Side-chain preferences of a minibinder against a bacterial bleomycin resistance protein

The target, a bacterial bleomycin resistance protein, has the sequence: MRDFRDAKLMAKVLKQAFADRKTSLSHSQALEIVAAQFGYDQWNILSAKIEADDKAPPMRDGHVGIQPPIPIFRIFDVEKAMEFYCSFLGFTLDWEHRFGDNSPLYCQVSREGMILHLSEHAGDASPGARTFVRVTDAPALQAELAAKNYRYMKPGVQKAPWGLEVEVIDPFNNRITFCQQQGDGQDG

The starting design, a minibinder of 68 residues, has the sequence: MSQLEILKEEYEQAQRFFKESIEEYEEQAKKNPDSDAKGQLEFAKENLEYFKKKYKEYIEQYEAEEAQ

A model of the two together, with the target as the first chain:
């Protein structure tokens, strides 16, 4: 299998070939096409295998193997995004990709089981996306975020019929609701 | 739709969402002055101005190309 650098170069060439023919191809679409050319159903699978190749097995099962979805959030400024997702929310920047030095960024950030793609590419996602994420302890998350002293927000814990929520809004109006689910017998 | 048209729509959508957020946080700040709403209001206002600036820059680029 080609290494990670080969896959991203292939996506760059593919996107340029479409642009030469006056056809728009998003960065995420180009990466997914390249993943399919290597026999993987999704870019995140190929990327994870390349970055953790000593752990990822060859693809050999007949099972579809649908994985959890990865939301793509539209970002408009990398420095603002890294401050929000990495410094404030405690995400790790897993990998990043640009077709050139000043080209739009496409990257993956993660924290535990939560994975997001952040894209500067026009058309990869609409601004104002939302995602709902379960957490085990919403008050503990609130305390962590409050301790960061992020200039703009110290989100509170809100009670909803289905549990305790902490909502954050990024600089591009994307929203994440972190919810500690409490069933019909809520504590209050 | 061209890349420029997509970008314009995305910036307009972002502006609309932050205008709505400003209205919501202004109401919350009035009702609960000690809440986090004041910080969130400042955040929304700064980001609205960011998107207005970027939208204006793209219009100027478009108009310069049309004038050739």
């Amino acid at each position: 299998m080609r290494d990670f650098r080969d896959a991203k170069l292939m996506a760059k060439v593919l996107k340029q070939a479409f642009a030469d023919r006056k056809t728009s191809l998003s960065h995420s679409q180009a990466l997914e096409i390249v993943a399919a050319q290597f026999g993987y159903d999704q870019w995140n699978i190929l990327s994870a295998k390349i970055e953790a190749d000593d752990k990822a097995p060859p693809m050999r099962d007949g099972h579809v193997g649908i994985q959890p979805p990865i939301p793509i959030f539209r970002i408009f400024d990398v420095e603002k995004a890294m401050e929000f997702y990495c410094s404030f929310l405690g995400f790790t920047l897993d990998w990043e990709h640009r077709f050139g030095d000043n080209s739009p960024l496409y990257c993956q950030v993660s924290r535990e089981g939560m994975i997001l793609h952040l894209s500067e590419h026009a058309g990869d996602a609409s601004p104002g996306a939302r995602t709902f994420v379960r957490v085990t302890d919403a008050p503990a998350l609130q305390a962590e975020l409050a301790a960061k002293n992020y200039r703009y927000m110290k989100p509170g814990v809100q009670k909803a019929p289905w549990g305790l929520e902490v909502e954050v809004i990024d600089p591009f109006n994307n929203r994440i609701t972190f919810c500690q689910q409490q069933g019909d017998g809520q504590d209050g | 739709m061209s890349q420029l048209e997509i970008l314009k729509e995305e910036y307009e959508q972002a502006q609309r969402f932050f205008k709505e957020s400003i209205e919501e946080y202004e109401e919350q700040a009035k009702k609960n002055p000690d809440s986090d709403a004041k910080g969130q209001l400042e955040f929304a206002k700064e980001n609205l101005e960011y998107f207005k600036k970027k939208y204006k820059e793209y219009i100027e680029q478009y108009e310069a190309e049309e004038a050739q």

The binder lays two helices across a site made mostly of loops and strands. Its first helix runs from the target's Arg74, Ala122 and Pro127 toward Ile169 and Arg175. Its second passes the target's Arg151 to Lys154, crosses Pro171 and reaches Phe76 and Lys80. All structures and binding changes described here come from computation, and none is measured. Each variant carries one mutation in the binder and is compared with the running best, initially the starting design.

Glu10→Arg, within the binding region of the first helix, is predicted to strongly disfavor binding. Glu10 forms a salt bridge with the target's Arg74, hydrogen-bonds to the Gly123 backbone and lies against Phe76, Ala122 and Pro127. With arginine, the binder cannot be placed reliably on the target. A likely cause is that the mutation turns an attractive charge pair into a repulsive one.

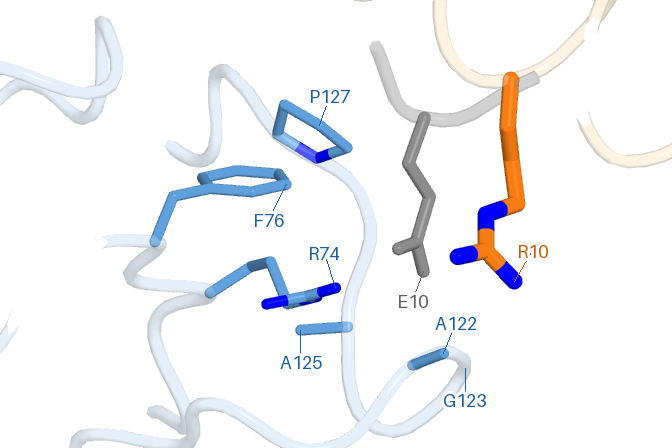
Glu10→Arg laid onto the earlier design's pose near Arg74, Phe76 and Pro127, with the old side chain gray, the new one orange and target residues blue. Throughout, dashed lines are the polar contacts of just the one model drawn; the description keeps to bonds found in a majority of the models.

With Asn47→Thr, the binder is predicted to grip the target much worse. Asn47 rests against the target's Pro171, which threonine only grazes. The binder's Glu42 also leaves the target's Tyr152, and its Tyr50 loses a hydrogen bond to the Phe76 backbone. Threonine branches close to the main chain, so it may fit poorly here and unsettle the second helix.

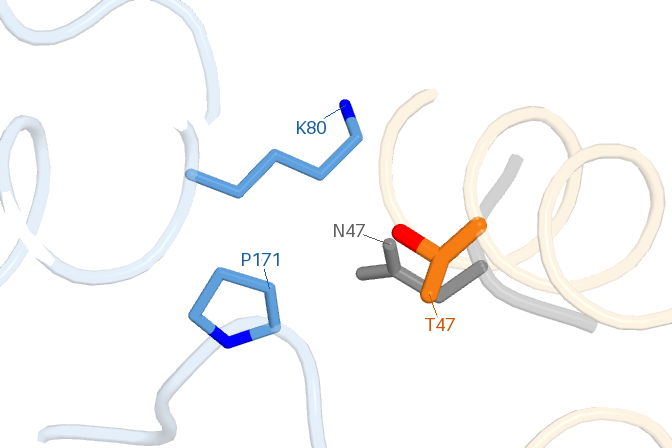
Asn47→Thr beside the target's Lys80 and Pro171.

Binding is evaluated for Tyr50→Gln, which hurts it in the model. The tyrosine lies along the target's Lys80 and hydrogen-bonds to the Phe76 backbone, whereas glutamine merely brushes Asp77 and Lys80. The binder's Lys54 gains a salt bridge with Asp77, but this apparently cannot replace the broad surface of an aromatic ring.

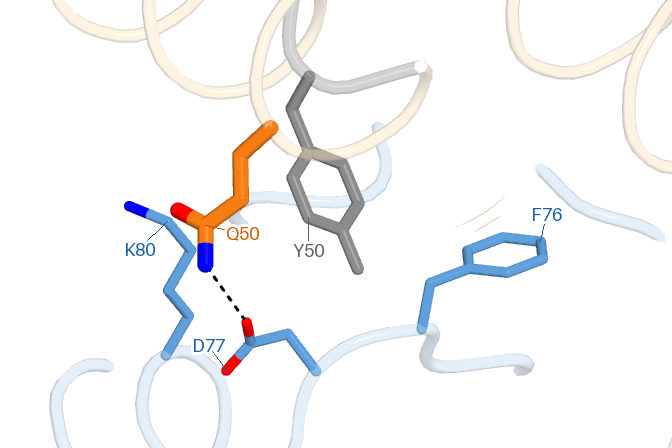
Tyr50→Gln with the target's Phe76, Asp77 and Lys80.

Ala44→Thr, in the second helix, is predicted to favor binding. Alanine has no lasting contact with the target, and threonine only skims Ile169 and Asn173. More changes elsewhere: the binder's Glu24 gains a salt bridge with Arg175, its Phe17 backbone bonds to Asn173, and its Asp36 meets Pro155. Meanwhile, its Glu10 and Tyr11 leave Phe76, and Glu10 releases Gly123. The benefit may therefore come from a small shift in how the helices sit. This variant becomes the running best.

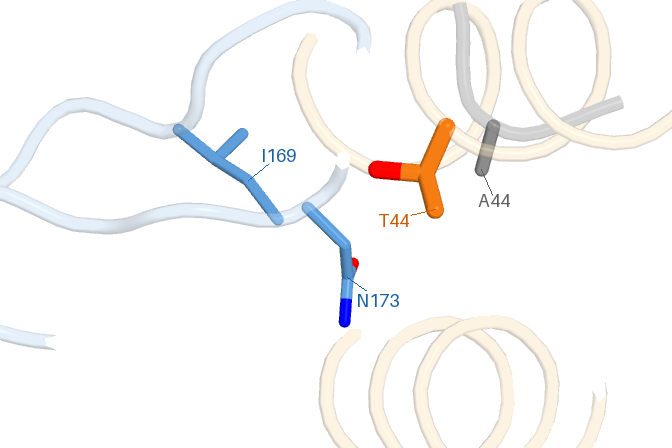
Ala44→Thr near the target's Ile169 and Asn173.

With Asp36→Tyr, the binder is expected to hold the target about as well as before. In the running best, Asp36 touches the target's Pro155 and hydrogen-bonds to the Gly156 backbone. Tyrosine keeps the Pro155 contact and reaches Gln158, hydrogen-bonding there instead. The exchange appears even, and aspartate stays.

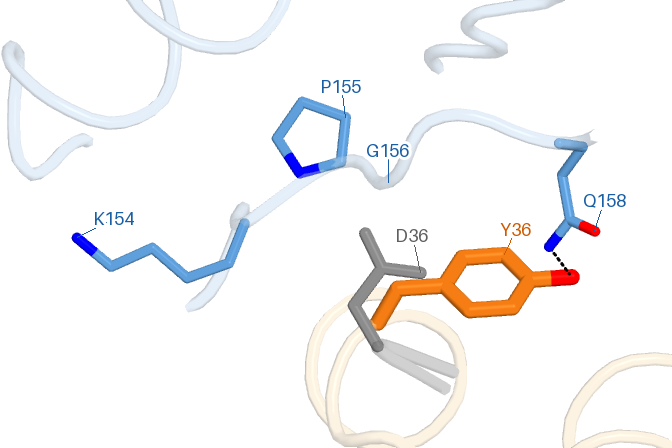
Asp36→Tyr beside the target's Pro155, Gly156 and Gln158.

The model evaluates Glu10→Tyr as harmful to binding. Tyrosine lies against the target's Arg74 and Pro127, but cannot form the salt bridge that glutamate makes with Arg74. An aromatic ring can pair well with an arginine, yet here it seems a poor substitute for a negative charge.

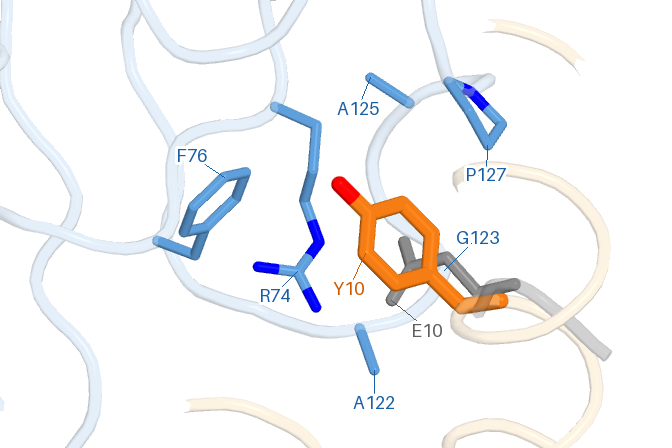
Glu10→Tyr with the target's Arg74, Phe76 and Pro127.

Asn47→Arg is predicted to be highly unfavorable to binding. The compact asparagine sits against the target's Pro171, while the arginine variant yields no trustworthy bound arrangement and thus no new contacts to interpret. The long, positive side chain may be hard to accommodate near the target's Pro171 and Lys80.

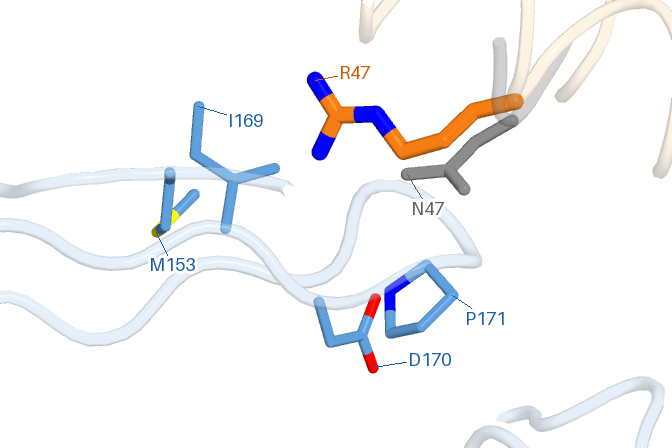
Asn47→Arg with the target's Met153, Ile169, Asp170 and Pro171.

With Glu10→Gln, the modelled grip on the target is weaker. Glutamine hydrogen-bonds to the target's Arg74 and to the backbone of Ala122, against which it also rests, but the salt bridge is gone. Because glutamine is nearly the same shape as glutamate, this is the clearest indication that the charge itself matters. Glu10 is retained.

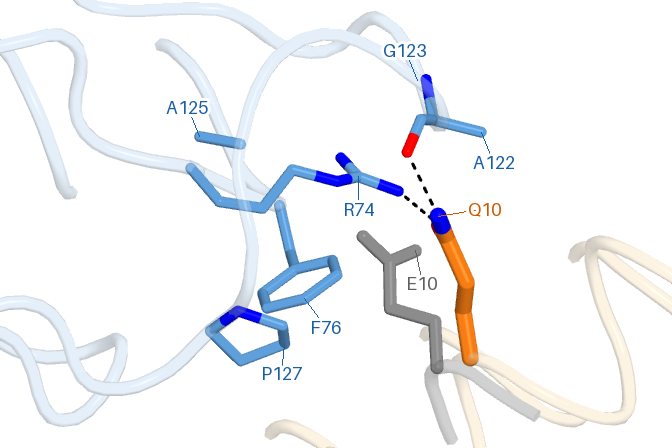
Glu10→Gln with the target's Arg74, Ala122 and Gly123.

Binding is evaluated for Lys54→Arg, which neither helps nor hurts in the prediction. Lysine makes only glancing contact with the target's Phe76 and Asp77, and arginine makes no persistent contact at all. Little seems to be at stake in this exchange of positive side chains, and lysine remains.

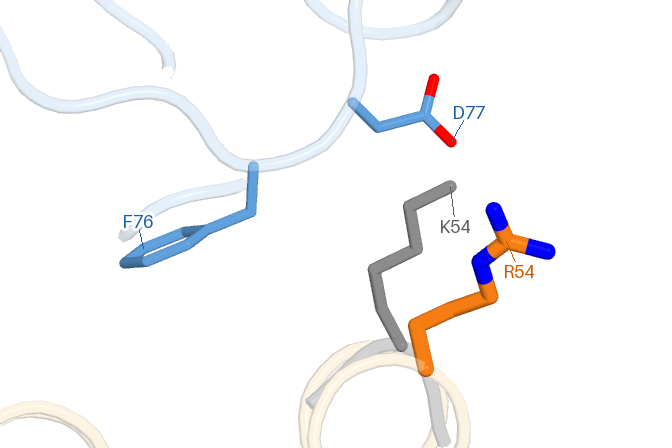
Lys54→Arg near the target's Phe76 and Asp77.

Asp36→Pro has a neutral influence on predicted binding. Proline gives up the hydrogen bond to the target's Gly156 backbone and instead nestles against Pro155 and Gly156. The position lies near the start of the second helix, where proline is often tolerated. Together with the tyrosine variant, this suggests a permissive spot, and the running best is unchanged.

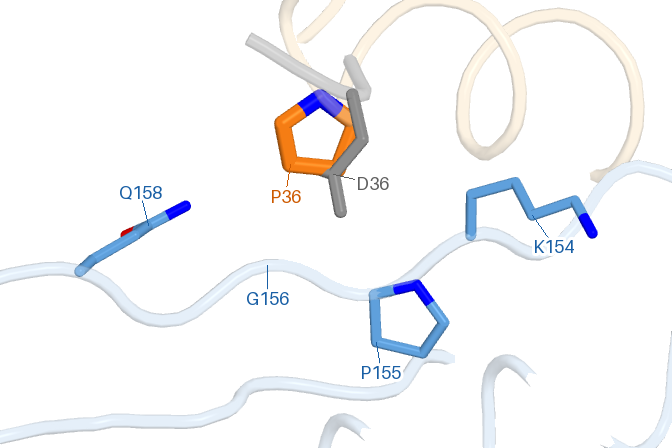
Asp36→Pro beside the target's Pro155 and Gly156.

With Phe51→Gln, the binder is predicted to hold the target less well. Both side chains touch the target's Phe76. Elsewhere, the binder's Glu10 regains its bond to the Gly123 backbone, while its Asp36 loses the bond to Gly156 and its Phe43 leaves Arg151. A polar amide may be an awkward neighbor for the Phe76 ring, although the more distant losses could also contribute.

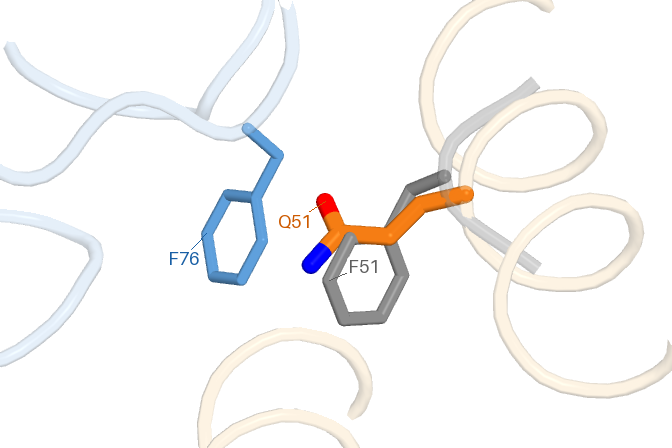
Phe51→Gln next to the target's Phe76.

Evaluation of Tyr25→Ser shows a large loss in computed binding. Tyrosine leans on the target's Ile169, while the short serine has no stable contact with the target. The binder's Asp36 moves its hydrogen bond from the Gly156 backbone to that of Lys154, its Gln40 releases the Glu167 backbone, and its Phe43 leaves Arg151. The ring probably both covers hydrophobic Ile169 and helps position the neighboring helix.

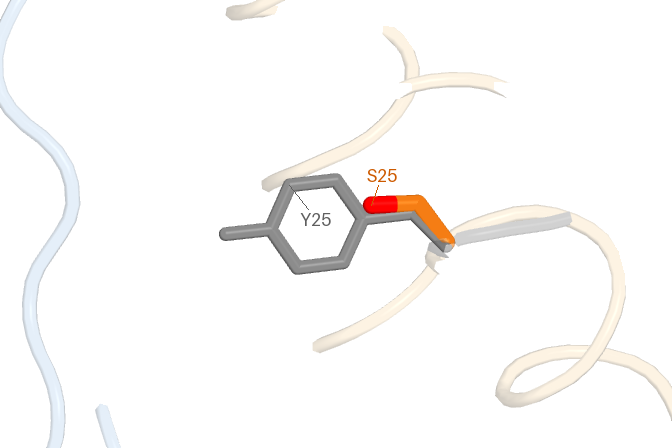
Tyr25→Ser, with the old binder laid onto the new pose and no target residue close enough to be drawn.

Phe43→Thr, in the middle of the binding region, is predicted to disfavor binding severely. Phe43 is cradled by the target's Tyr150 to Met153 on one side and Ile169 to Pro171 on the other. Threonine reaches only Tyr152, touching it and hydrogen-bonding to its backbone. The binder's Gln40 and Glu42 also lose hold of Glu167 and Tyr152, respectively, though its Glu10 recovers the Gly123 bond. A small polar residue presumably leaves this largely hydrophobic pocket unfilled.

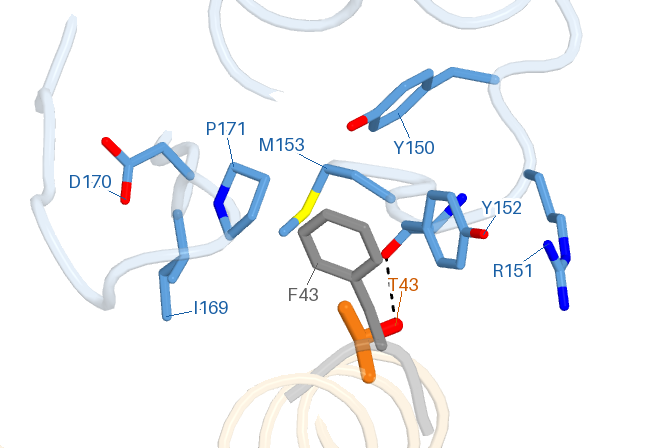
Phe43→Thr among the target's Tyr150, Tyr152, Met153, Ile169 and Pro171.

With Gln40→Lys, the binder is predicted to grip the target better. Glutamine hydrogen-bonds to the backbone of the target's Glu167. Lysine keeps that bond, adds a salt bridge to the Glu167 side chain and extends along Met153 and Ile169, while the binder's Asp36 settles against Gly156. Lysine seems suited to this spot because its hydrocarbon stem covers nonpolar residues as its charged tip meets an acid. The running best now carries Gln40→Lys + Ala44→Thr.

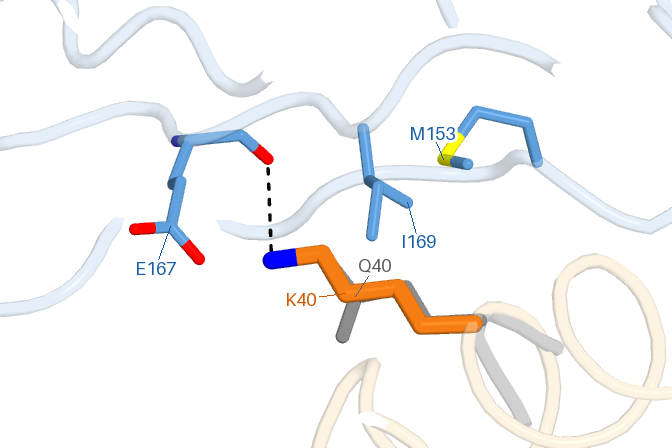
Gln40→Lys with the target's Met153, Glu167 and Ile169.

Binding is evaluated for Asn47→His, which leaves the prediction about the same. Histidine preserves the contact with the target's Pro171 and also reaches Lys80. Like asparagine, and unlike threonine or arginine, it presents a flat polar group on a short stem, which may be the shape this position needs. Asparagine is kept.

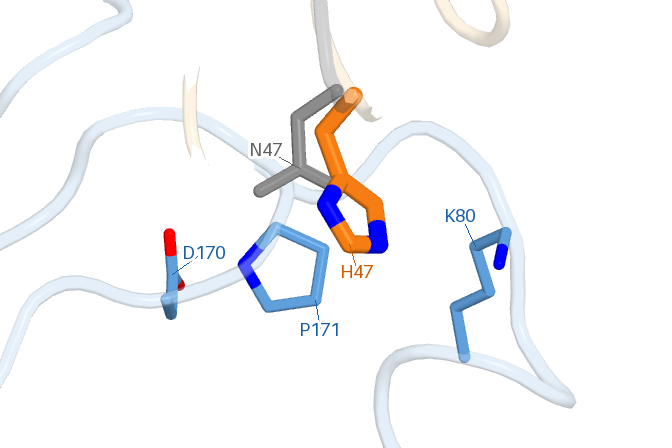
Asn47→His with the target's Lys80, Asp170 and Pro171.

Phe51→Ala, in the second helix, favors binding according to the model. Despite its size, alanine still touches the target's Phe76. The binder's Tyr25 gains a hydrogen bond to Glu167, and its Glu46 loses one to Tyr152. These contacts do not clearly explain the gain. Given the glutamine result, a small, nonpolar, helix-favoring residue may let the binder sit more comfortably. The mutation joins the running best.

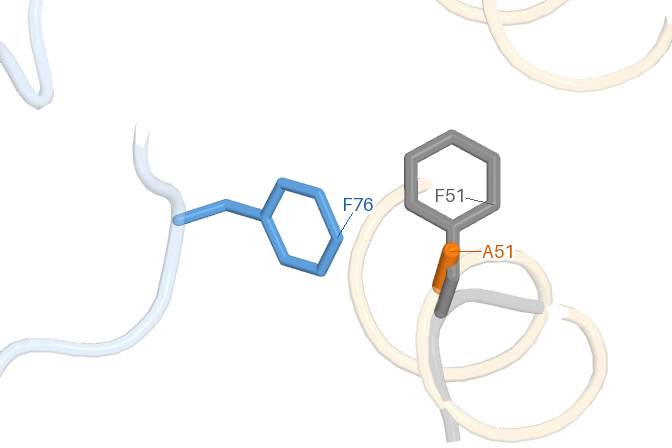
Phe51→Ala next to the target's Phe76.

With Tyr50→Phe, the expected grip is essentially unchanged. In the running best, Tyr50 hydrogen-bonds to the target's Asp77 and lies against Asp77 and Lys80. Phenylalanine loses the bond but touches both residues and Phe76, while the binder's Lys54 forms a salt bridge with Asp77. Set beside the glutamine variant, this suggests that the ring matters more than the hydroxyl. Tyrosine stays.

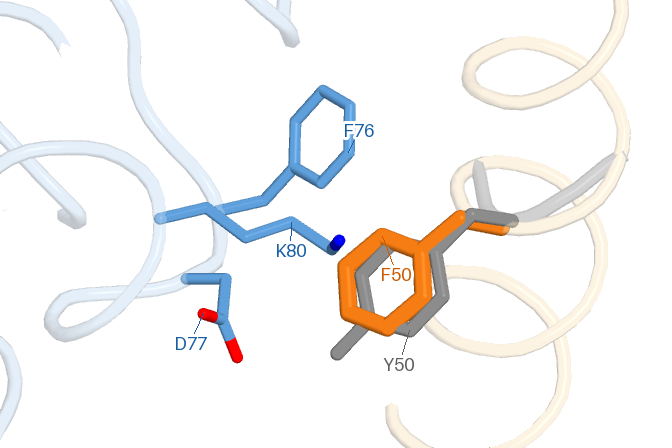
Tyr50→Phe with the target's Phe76, Asp77 and Lys80.

The evaluation of Tyr25→Phe finds neither help nor harm to predicted binding. Phenylalanine cannot make the tyrosine's hydrogen bond to the target's Glu167, but it still covers Ile169 and also meets Arg175. Since serine has a hydroxyl and fares far worse, the ring again appears to be the useful part. The mutation is not carried forward.

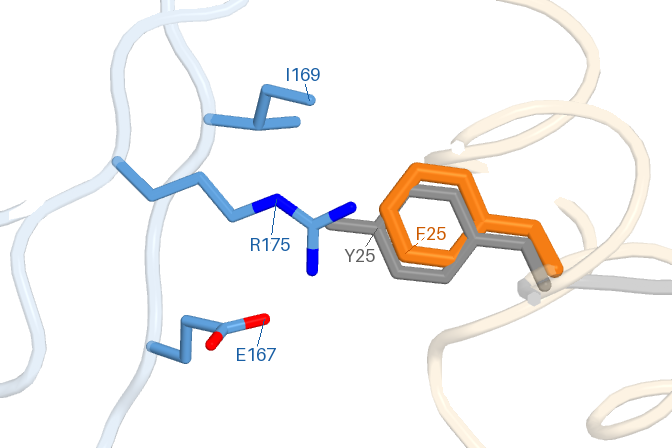
Tyr25→Phe with the target's Glu167, Ile169 and Arg175.

The best design overall carries Gln40→Lys + Ala44→Thr + Phe51→Ala. Its interface is modelled with confidence, and it is predicted to bind far better than the starting design. Its sequence is: MSQLEILKEEYEQAQRFFKESIEEYEEQAKKNPDSDAKGKLEFTKENLEYAKKKYKEYIEQYEAEEAQ

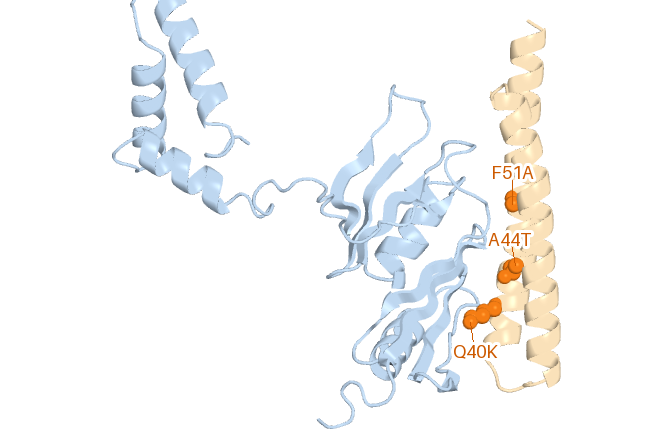
The whole final complex, with the target pale blue, the binder pale orange and the side chains that differ from the start as orange spheres.

Against this target, the predictions favor a binder anchored by aromatic rings. Binder position 43 needs a large hydrophobic side chain such as phenylalanine between the target's Tyr152, Met153, Ile169 and Pro171. Position 25 needs a ring over Ile169, and position 50 one beside Asp77 and Lys80, with tyrosine and phenylalanine serving about equally at both. They also favor complementary charges: glutamate at position 10 facing the target's Arg74, and lysine at position 40 facing Glu167. The binder's Glu24 pairs with Arg130 and Arg175, and its Glu46 with Arg151, although neither is tested by mutation.

Elsewhere, the preferred residues are modest in size: asparagine or histidine at position 47 against the target's Pro171, alanine at position 51 against Phe76, and threonine at position 44, whose benefit appears indirect. Position 36 accepts varied side chains, and position 54 takes lysine or arginine. The predictions argue against removing or, especially, reversing the charge at position 10, replacing the rings at 25, 43 or 50 with smaller polar residues, placing threonine or arginine at 47, and placing glutamine at 51.